Student: The target is the DUF2508 family protein from Ligilactobacillus saerimneri, and the binder is a nanobody. Residue numbers simply count along each chain.
Target sequence: MTKAGEGTKKEPTAIGSNIKHLQEKYSTKIEDWELIAKAHKLAIDTFDEPRDEFEMKNNAVIVSRYKLALDKIVYYKRLLAEVTDE
Starting nanobody: EVQLQASGGGFVQPGGSLRLSCAASGSISSFGAVGWFRQAPGKEREFVSAISGGGYPFSYYADSVKGRFTISRDNSKNTVYLQMNSLRAEDTATYYCAPLGPYYDDDYEAYWGQGTQVTVSS

Backbone model:
Amino acid sequence: MTKAGEGTKKEPTAIGSNIKHLQEKYSTKIEDWELIAKAHKLAIDTFDEPRDEFEMKNNAVIVSRYKLALDKIVYYKRLLAEVTDE
Amino acid sequence: EVQLQASGGGFVQPGGSLRLSCAASGSISSFGAVGWFRQAPGKEREFVSAISGGGYPFSYYADSVKGRFTISRDNSKNTVYLQMNSLRAEDTATYYCAPLGPYYDDDYEAYWGQGTQVTVSS
Repeated sequence: MTKAGEGTKKEPTAIGSNIKHLQEKYSTKIEDWELIAKAHKLAIDTFDEPRDEFEMKNNAVIVSRYKLALDKIVYYKRLLAEVTDE
Repeated sequence: EVQLQASGGGFVQPGGSLRLSCAASGSISSFGAVGWFRQAPGKEREFVSAISGGGYPFSYYADSVKGRFTISRDNSKNTVYLQMNSLRAEDTATYYCAPLGPYYDDDYEAYWGQGTQVTVSS
């Protein structure tokens, strides 16, 4: 019983829906990480000479999180390109 | 493991005031900063304000809210406040608070948490 052949011409809709879902997911991730990066960059732009060791360590962690956010943006842009036939 | 919870939203008329709270489940001094963000329907989430969590306090503001909003903190209560004055219709949004700095998880839902709705309408 090989009815799959005639039914398969409707199947691109399911595949297309999955691709659209992934595109929306990755676009949202990019936007969120861009906002996180912007927030950390604003903090970094105000850094002066640290007043104590606590401020110095927190400043370093903020810089580290900024760099992580940039890496996440690159990662999700790559995933978006892969599912967008690029 | 420290969670941030935004609250204090509501309905207000243009020119009115509201104070939002961002309560932490632990010490806010362990963050580099705590930030406020907002998202209106159909718009991107945007930065509003931030304050350093410990050490010497530094405050940051988006241009659109400078002079109208004031951010502050009370480390003894592990809470950050956003005092919003001279509110306008364009301030209508869901407001979120989120940590800047030490955060170990890239879970979107855990990072943003729940927001609080601010509606400015006549």
The structures and the binding outcomes here both come from computation, not measurement, so every effect is a prediction. The first substitution is Y111H, near the end of the binder's CDR3. What does Y111 touch beforehand, and how does histidine do?

Tutor: Nothing can be said about Y111's contacts, because the model doesn't settle on one way of docking the starting nanobody. Y111H is predicted to be harmless, neither gain nor loss, so the start remains the incumbent. H111 finds no lasting contact with the target, and the model gives no reason to prefer either ring.

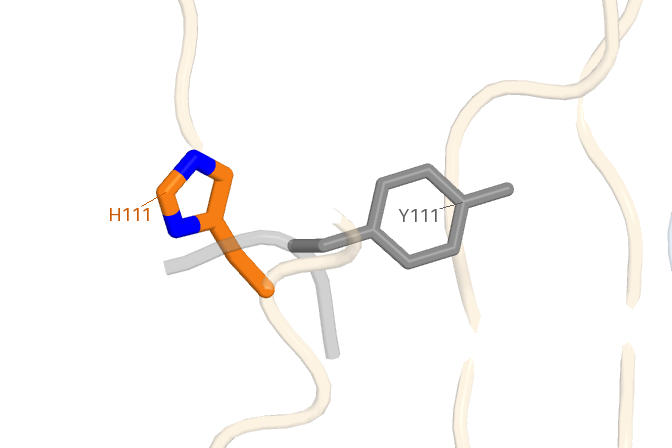
Close-up of Y111H, with the old side chain gray and the new one orange; no target residue, which would be blue, is close enough to be drawn. These views use one predicted model apiece and draw its polar contacts as dashes; the discussion ignores those that don't recur across predictions.

Student: The next round joins G32D in CDR1, G55E in CDR2 and G101R in CDR3. That swaps three glycines for charged residues. What do the glycines touch, and what follows?

Tutor: Their contacts are unknown too, since this is still the unsettled start. The triple variant neither outperforms nor underperforms the incumbent in silico, and none of it is kept. The docking stays uncertain, so the model can't show whether any of the new charges meets a partner. A level result for three changes together could also hide effects that cancel.

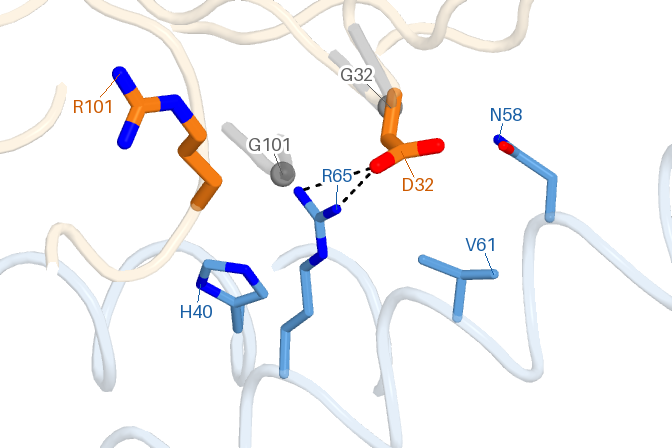
Close-up of G32D and G101R, with the target's H40, N58, V61 and R65.

Student: Now F58I in CDR2 with L100P and Y108G in CDR3, all on the start. What happens when these three side chains change together?

Tutor: Again there is no reliable list of old contacts. This combination is a poorer predicted binder, so the incumbent stands. Two aromatic rings and a leucine give way to smaller or stiffer residues, and lost greasy surface may be part of the cause. With no dependable pose and no single variants, the blame can't be divided.

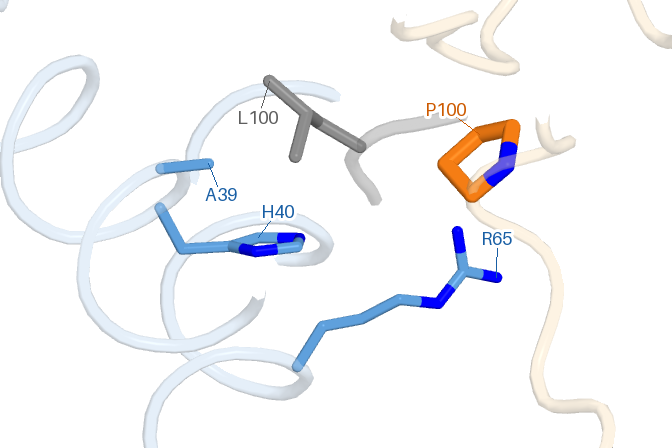
Close-up of L100P, with the target's A39, H40 and R65.

Student: Y103W comes next, in the middle of CDR3. It trades one aromatic residue for a larger one. Does the size matter?

Tutor: Y103 has no dependable contacts to compare in the start. The tryptophan version is expected to bind about as well as the incumbent, which stays unchanged. W103 makes no lasting contact with the target, so this round says little about what position 103 needs once the binder is firmly docked.

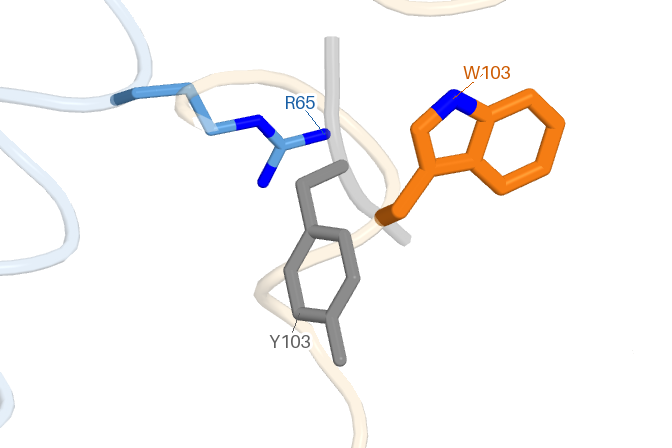
Close-up of Y103W, with the target's R65.

Student: The next set is S30N in CDR1 with L100I and Y108F in CDR3. Each new residue resembles the old one. How does the set fare?

Tutor: The old residues' contacts are as unclear as before. The set is predicted to be harmless, with no real change, and it isn't carried forward. L100I keeps a greasy side chain and Y108F keeps an aromatic ring, which may be why little shifts. The docking is still too uncertain to test that idea.

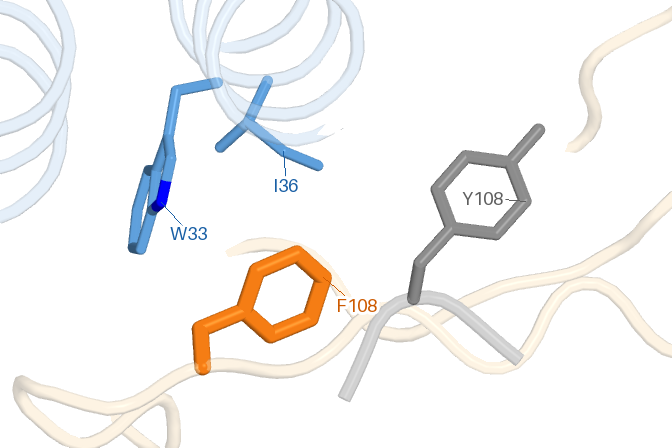
Close-up of Y108F, with the target's W33 and I36.

Student: What about P99L, at the start of CDR3? It replaces a stiff residue with a flexible, greasy one.

Tutor: P99 has no trustworthy contacts in the model. In silico, P99L performs on a par with the incumbent, so proline stays. The new leucine has no dependable contacts either, and the structure offers no explanation beyond that.

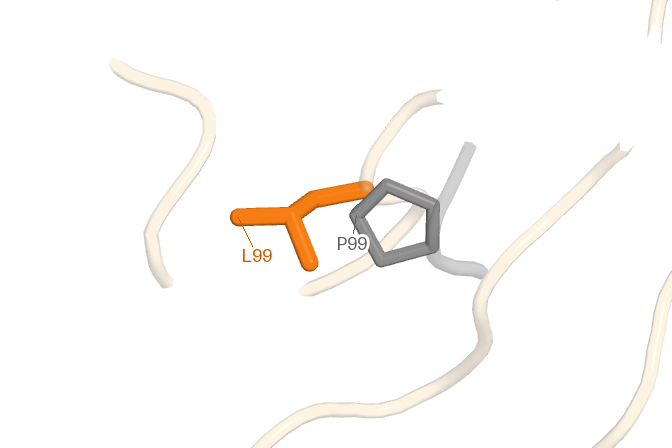
Close-up of P99L; no target residue is close enough to be drawn.

Student: Then F31N, in CDR1, puts a polar side chain where there was an aromatic one. What did F31 do, and is asparagine any different?

Tutor: F31's role can't be read from the unsettled start. F31N is expected to be neither a stronger nor a weaker binder, and the incumbent keeps its phenylalanine. The model still settles on no docking, so the result doesn't show whether this position faces the target at all.

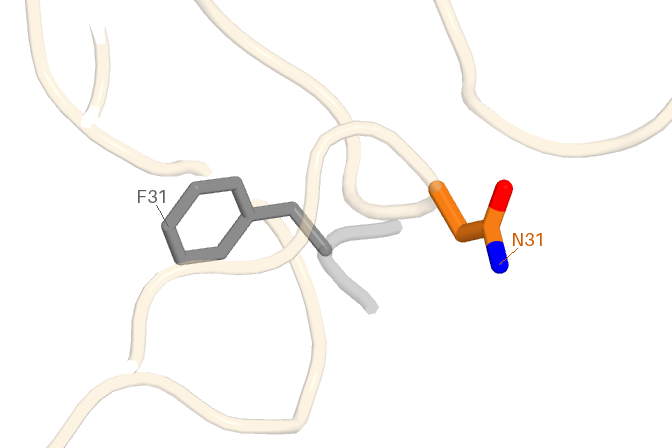
Close-up of F31N; no target residue is close enough to be drawn.

Student: Next is A33Q, also in CDR1. A small side chain becomes a long polar one. What does the model say?

Tutor: A33's contacts are as undefined as the others. A33Q is a far better predicted binder, and it becomes the new incumbent. The model now places Q33 in a hydrogen bond with the target's H40 and against the target's I62. Alanine's side chain can't hydrogen-bond and is too short to reach far, so glutamine's length and polarity probably both help.

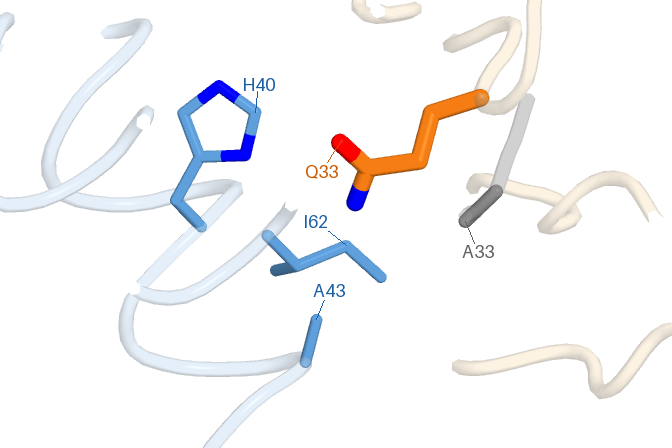
Close-up of A33Q, with the target's H40, A43 and I62.

Student: On top of A33Q, the next substitution is D107Y in CDR3. D107 only grazes the target's K29 and Y76. Can a tyrosine do more there?

Tutor: It underperforms the incumbent in silico, so D107 stays. Y107 makes no lasting contact with the target, and the binder's F58 loses its contact with the target's I62. One likely factor is charge: aspartate is negative and suits a place near the positive K29, while tyrosine is neutral.

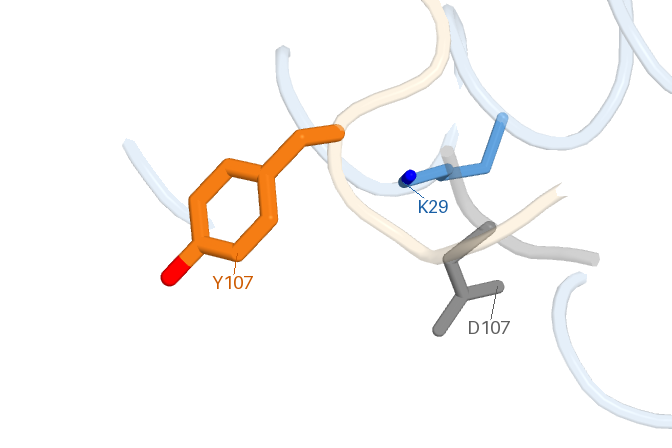
Close-up of D107Y, with the target's K29.

Student: The following round makes three changes: G32D in CDR1, plus E109D and A110V in CDR3. Before them, G32 and E109 have no steady partner, while A110 rests against the target's D32. What comes of it?

Tutor: The trio is a better predicted binder, so all three join A33Q in the incumbent. The binder's new D32 forms a salt bridge with the target's R65, and D109 forms one with K29. V110 touches the target's D32 and I36, and the binder's L100 now meets A39. Opposite charges and a larger greasy side chain fit these contacts, but the round doesn't show which change matters most.

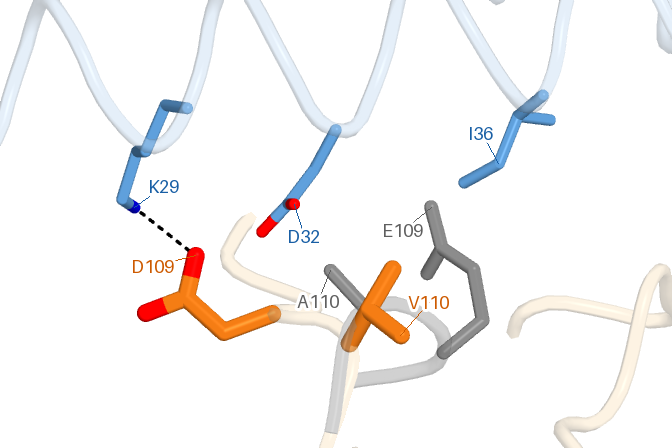
Close-up of E109D and A110V, with the target's K29, D32 and I36.

Student: G101P, in CDR3, is next. G101 makes only slight contact with the target's R65. What does proline do?

Tutor: G101P is predicted to be very harmful, and the incumbent keeps its glycine. P101 itself only brushes the target's W33. Elsewhere, D106 gains a salt bridge with K72 and Y108's backbone a hydrogen bond to K29. Against that, Q33 loses its hydrogen bond to R65, Y56 its contact with E55 and L100 its contact with A39. Proline is bulkier and stiffer than glycine, so it may be pushing the loop out of place.

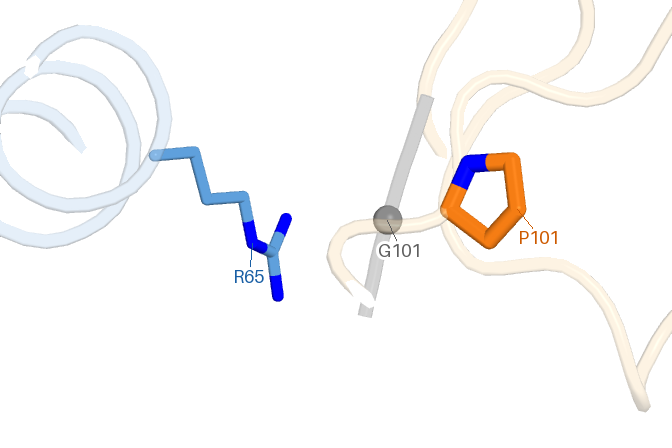
Close-up of G101P, with the target's R65.

Student: The same G101P then appears with Y56F in CDR2 and Y103I in CDR3. In the incumbent, Y56 lies against the target's R51 and E55, and Y103 against W33 and L68. How does this trio do?

Tutor: It is expected to be a much weaker binder, and nothing is kept. F56 now touches only F54, P101 touches I36, and I103 makes slight contact with R65. Q33, Y60 and L100 each lose a contact as well. G101P alone gave a similarly large loss, so it may account for much of this one. The separate effects of Y56F and Y103I remain unknown.

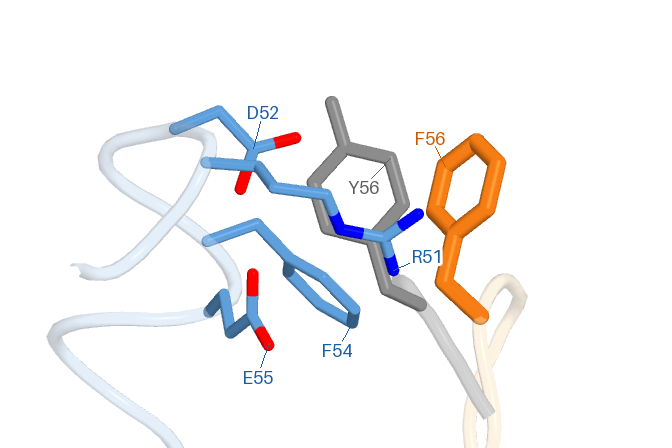
Close-up of Y56F, with the target's R51, D52, F54 and E55.

Student: Now D109Y in CDR3. D109 holds a salt bridge with the target's K29. Does the binder need that charge?

Tutor: Apparently not much: D109Y is predicted to be harmless, and D109 stays only because nothing beats it. Y109 merely brushes K29, while the backbone of the neighbouring Y108 gains a hydrogen bond to the same lysine. That new bond may offset the lost charge pair.

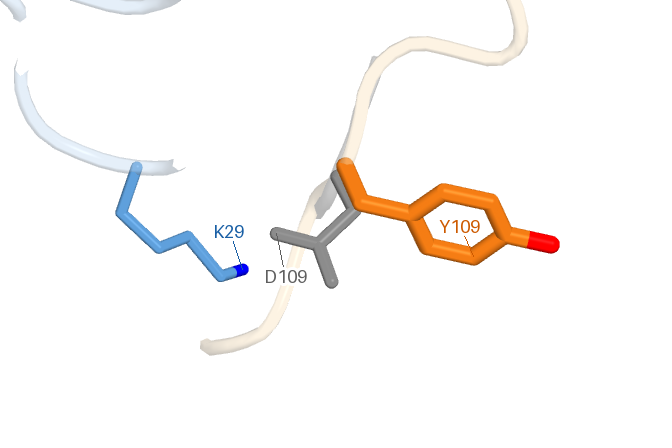
Close-up of D109Y, with the target's K29.

Student: The next trio is D32E in CDR1, F58H in CDR2 and V110W in CDR3. The old D32 pairs with the target's R65, F58 sits against A43 and F47, and V110 against D32 and I36. What happens?

Tutor: This trio greatly underperforms in silico, and the incumbent is unchanged. E32 keeps the salt bridge with R65, and W110 keeps V110's contacts and adds W33. H58, however, leaves A43 and F47 for E55. D107 gains bonds to K29 and Y76, while Y56, Y60 and L100 each lose a contact. Putting a more polar ring at 58, where the neighbours are greasy, is a plausible cause, but no variant tests it alone.

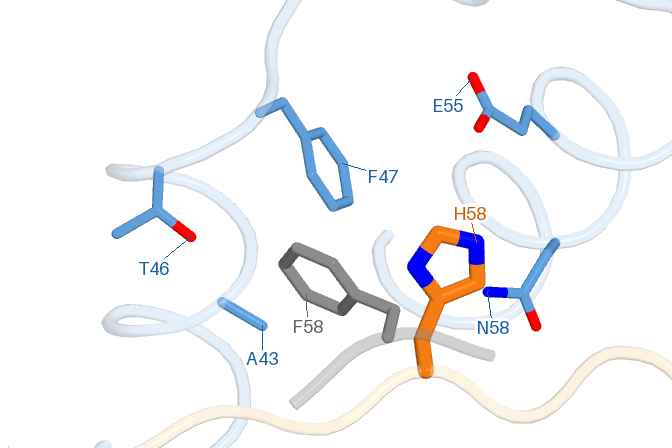
Close-up of F58H, with the target's A43, T46, F47, E55 and N58.

Student: G53T is next, in CDR2. G53 has no steady contact with the target. Can threonine matter there?

Tutor: It is a better predicted binder, and G53T joins the incumbent. T53 doesn't touch the target either, so any benefit must be indirect. The binder's Y103 now meets I36 and R65 and hydrogen-bonds to H40, while Q33 loses its bond to R65 and L100's backbone its bond to H40. The contacts don't explain how threonine brings this about.

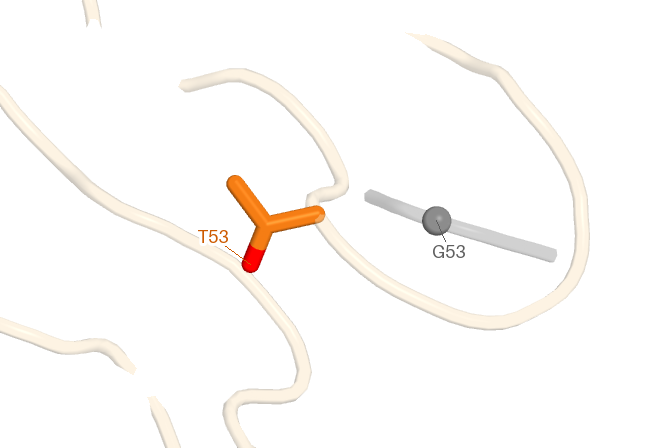
Close-up of G53T; no target residue is close enough to be drawn.

Student: Position 109 returns with D109T. D109 still pairs with the target's K29. Is a small polar residue enough?

Tutor: D109T performs level with the incumbent in silico, so aspartate remains. T109 swaps the salt bridge for a hydrogen bond to K29. Like the tyrosine tried earlier, it suggests that this charge pair adds little to the predicted binding.

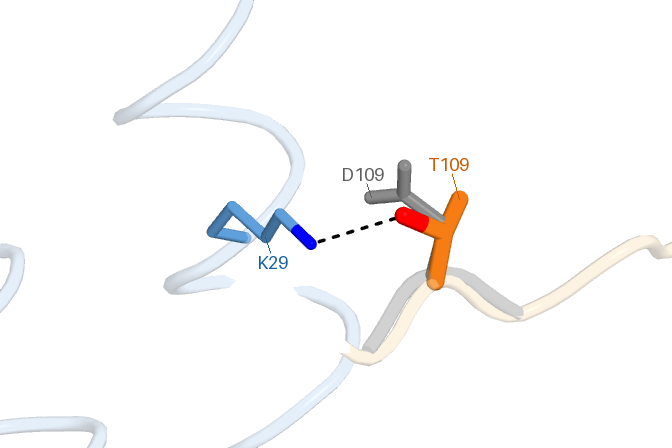
Close-up of D109T, with the target's K29.

Student: The next round combines D32W in CDR1 with G55Y and Y56W in CDR2. D32 pairs with the target's R65, and G55 grazes F54. Y56 hydrogen-bonds to R51 and E55 and rests against F54, E55 and N58. How does it turn out?

Tutor: The combination is a far poorer predicted binder, and none of it is kept. W32 lies against V61 and R65 but can't form a salt bridge. Y55 finds no lasting contact, and W56 keeps only F54. Y60, L100 and Y103 also lose contacts. The lost charge pair and hydrogen bonds may well contribute, though the three changes can't be separated.

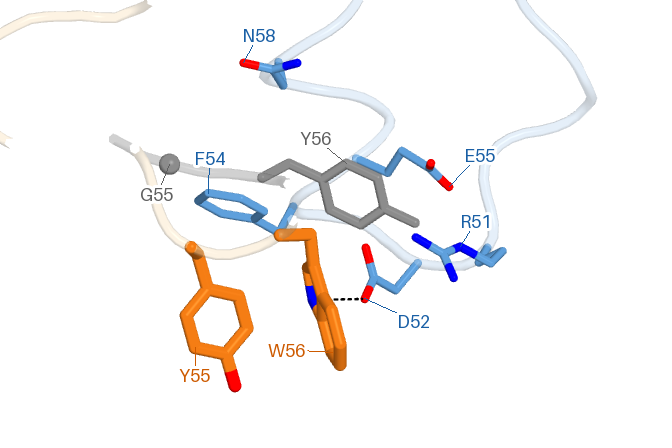
Close-up of G55Y and Y56W, with the target's R51, D52, F54, E55 and N58.

Student: Which design ends as the best, and what does this target want from a binder?

Tutor: The final incumbent carries A33Q, G32D, E109D, A110V and G53T, and it is a far better predicted binder than the start.
Final nanobody: EVQLQASGGGFVQPGGSLRLSCAASGSISSFDQVGWFRQAPGKEREFVSAISTGGYPFSYYADSVKGRFTISRDNSKNTVYLQMNSLRAEDTATYYCAPLGPYYDDDYDVYWGQGTQVTVSS

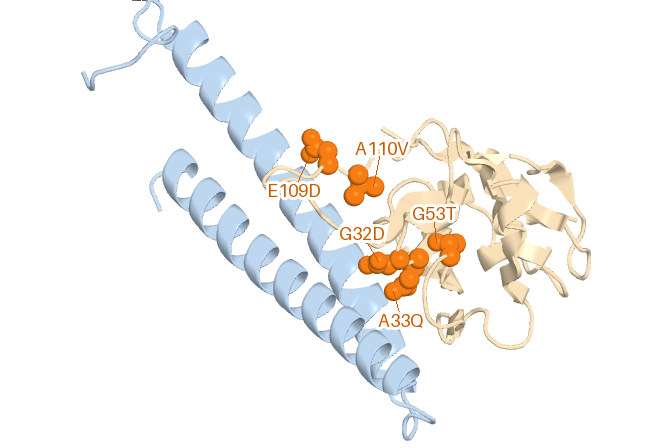
The whole final complex, with the target pale blue, the binder pale orange and the side chains that differ from the start as orange spheres.

Tutor: The predictions favor a greasy centre with polar and charged contacts around it. The target's L35, I36, A39, L42, A43 and I62 welcome the binder's F37, F47, F58 and L100. At 58, keep the phenylalanine: isoleucine and histidine both appear only in losing combinations. At 100, leucine is the safe choice, while isoleucine did no visible harm in its group.

Tyrosines suit the places where a ring and a hydrogen bond are both useful. Y56 reaches R51 and E55, Y60 bonds to A39's backbone, and Y103 bonds to H40 while touching W33, I36, R65 and L68. Replacements at 56, and isoleucine at 103, occur only in losing groups, so the case for tyrosine there is suggestive. Y103W was level, but only in the undocked start.

Acids suit the target's basic residues. An acid at 32 can pair with R65, though its own share of the gain is unproven. D107 is worth keeping near K29, since tyrosine alone did worse there. Position 109 is tolerant.

Glutamine at 33 has the clearest support, as a single change with a large predicted gain. Threonine at 53 also helps alone, for reasons the contacts don't show. Valine at 110 fits, but only as part of a group. Above all, avoid proline at 101, and be wary of changing several contact residues at once.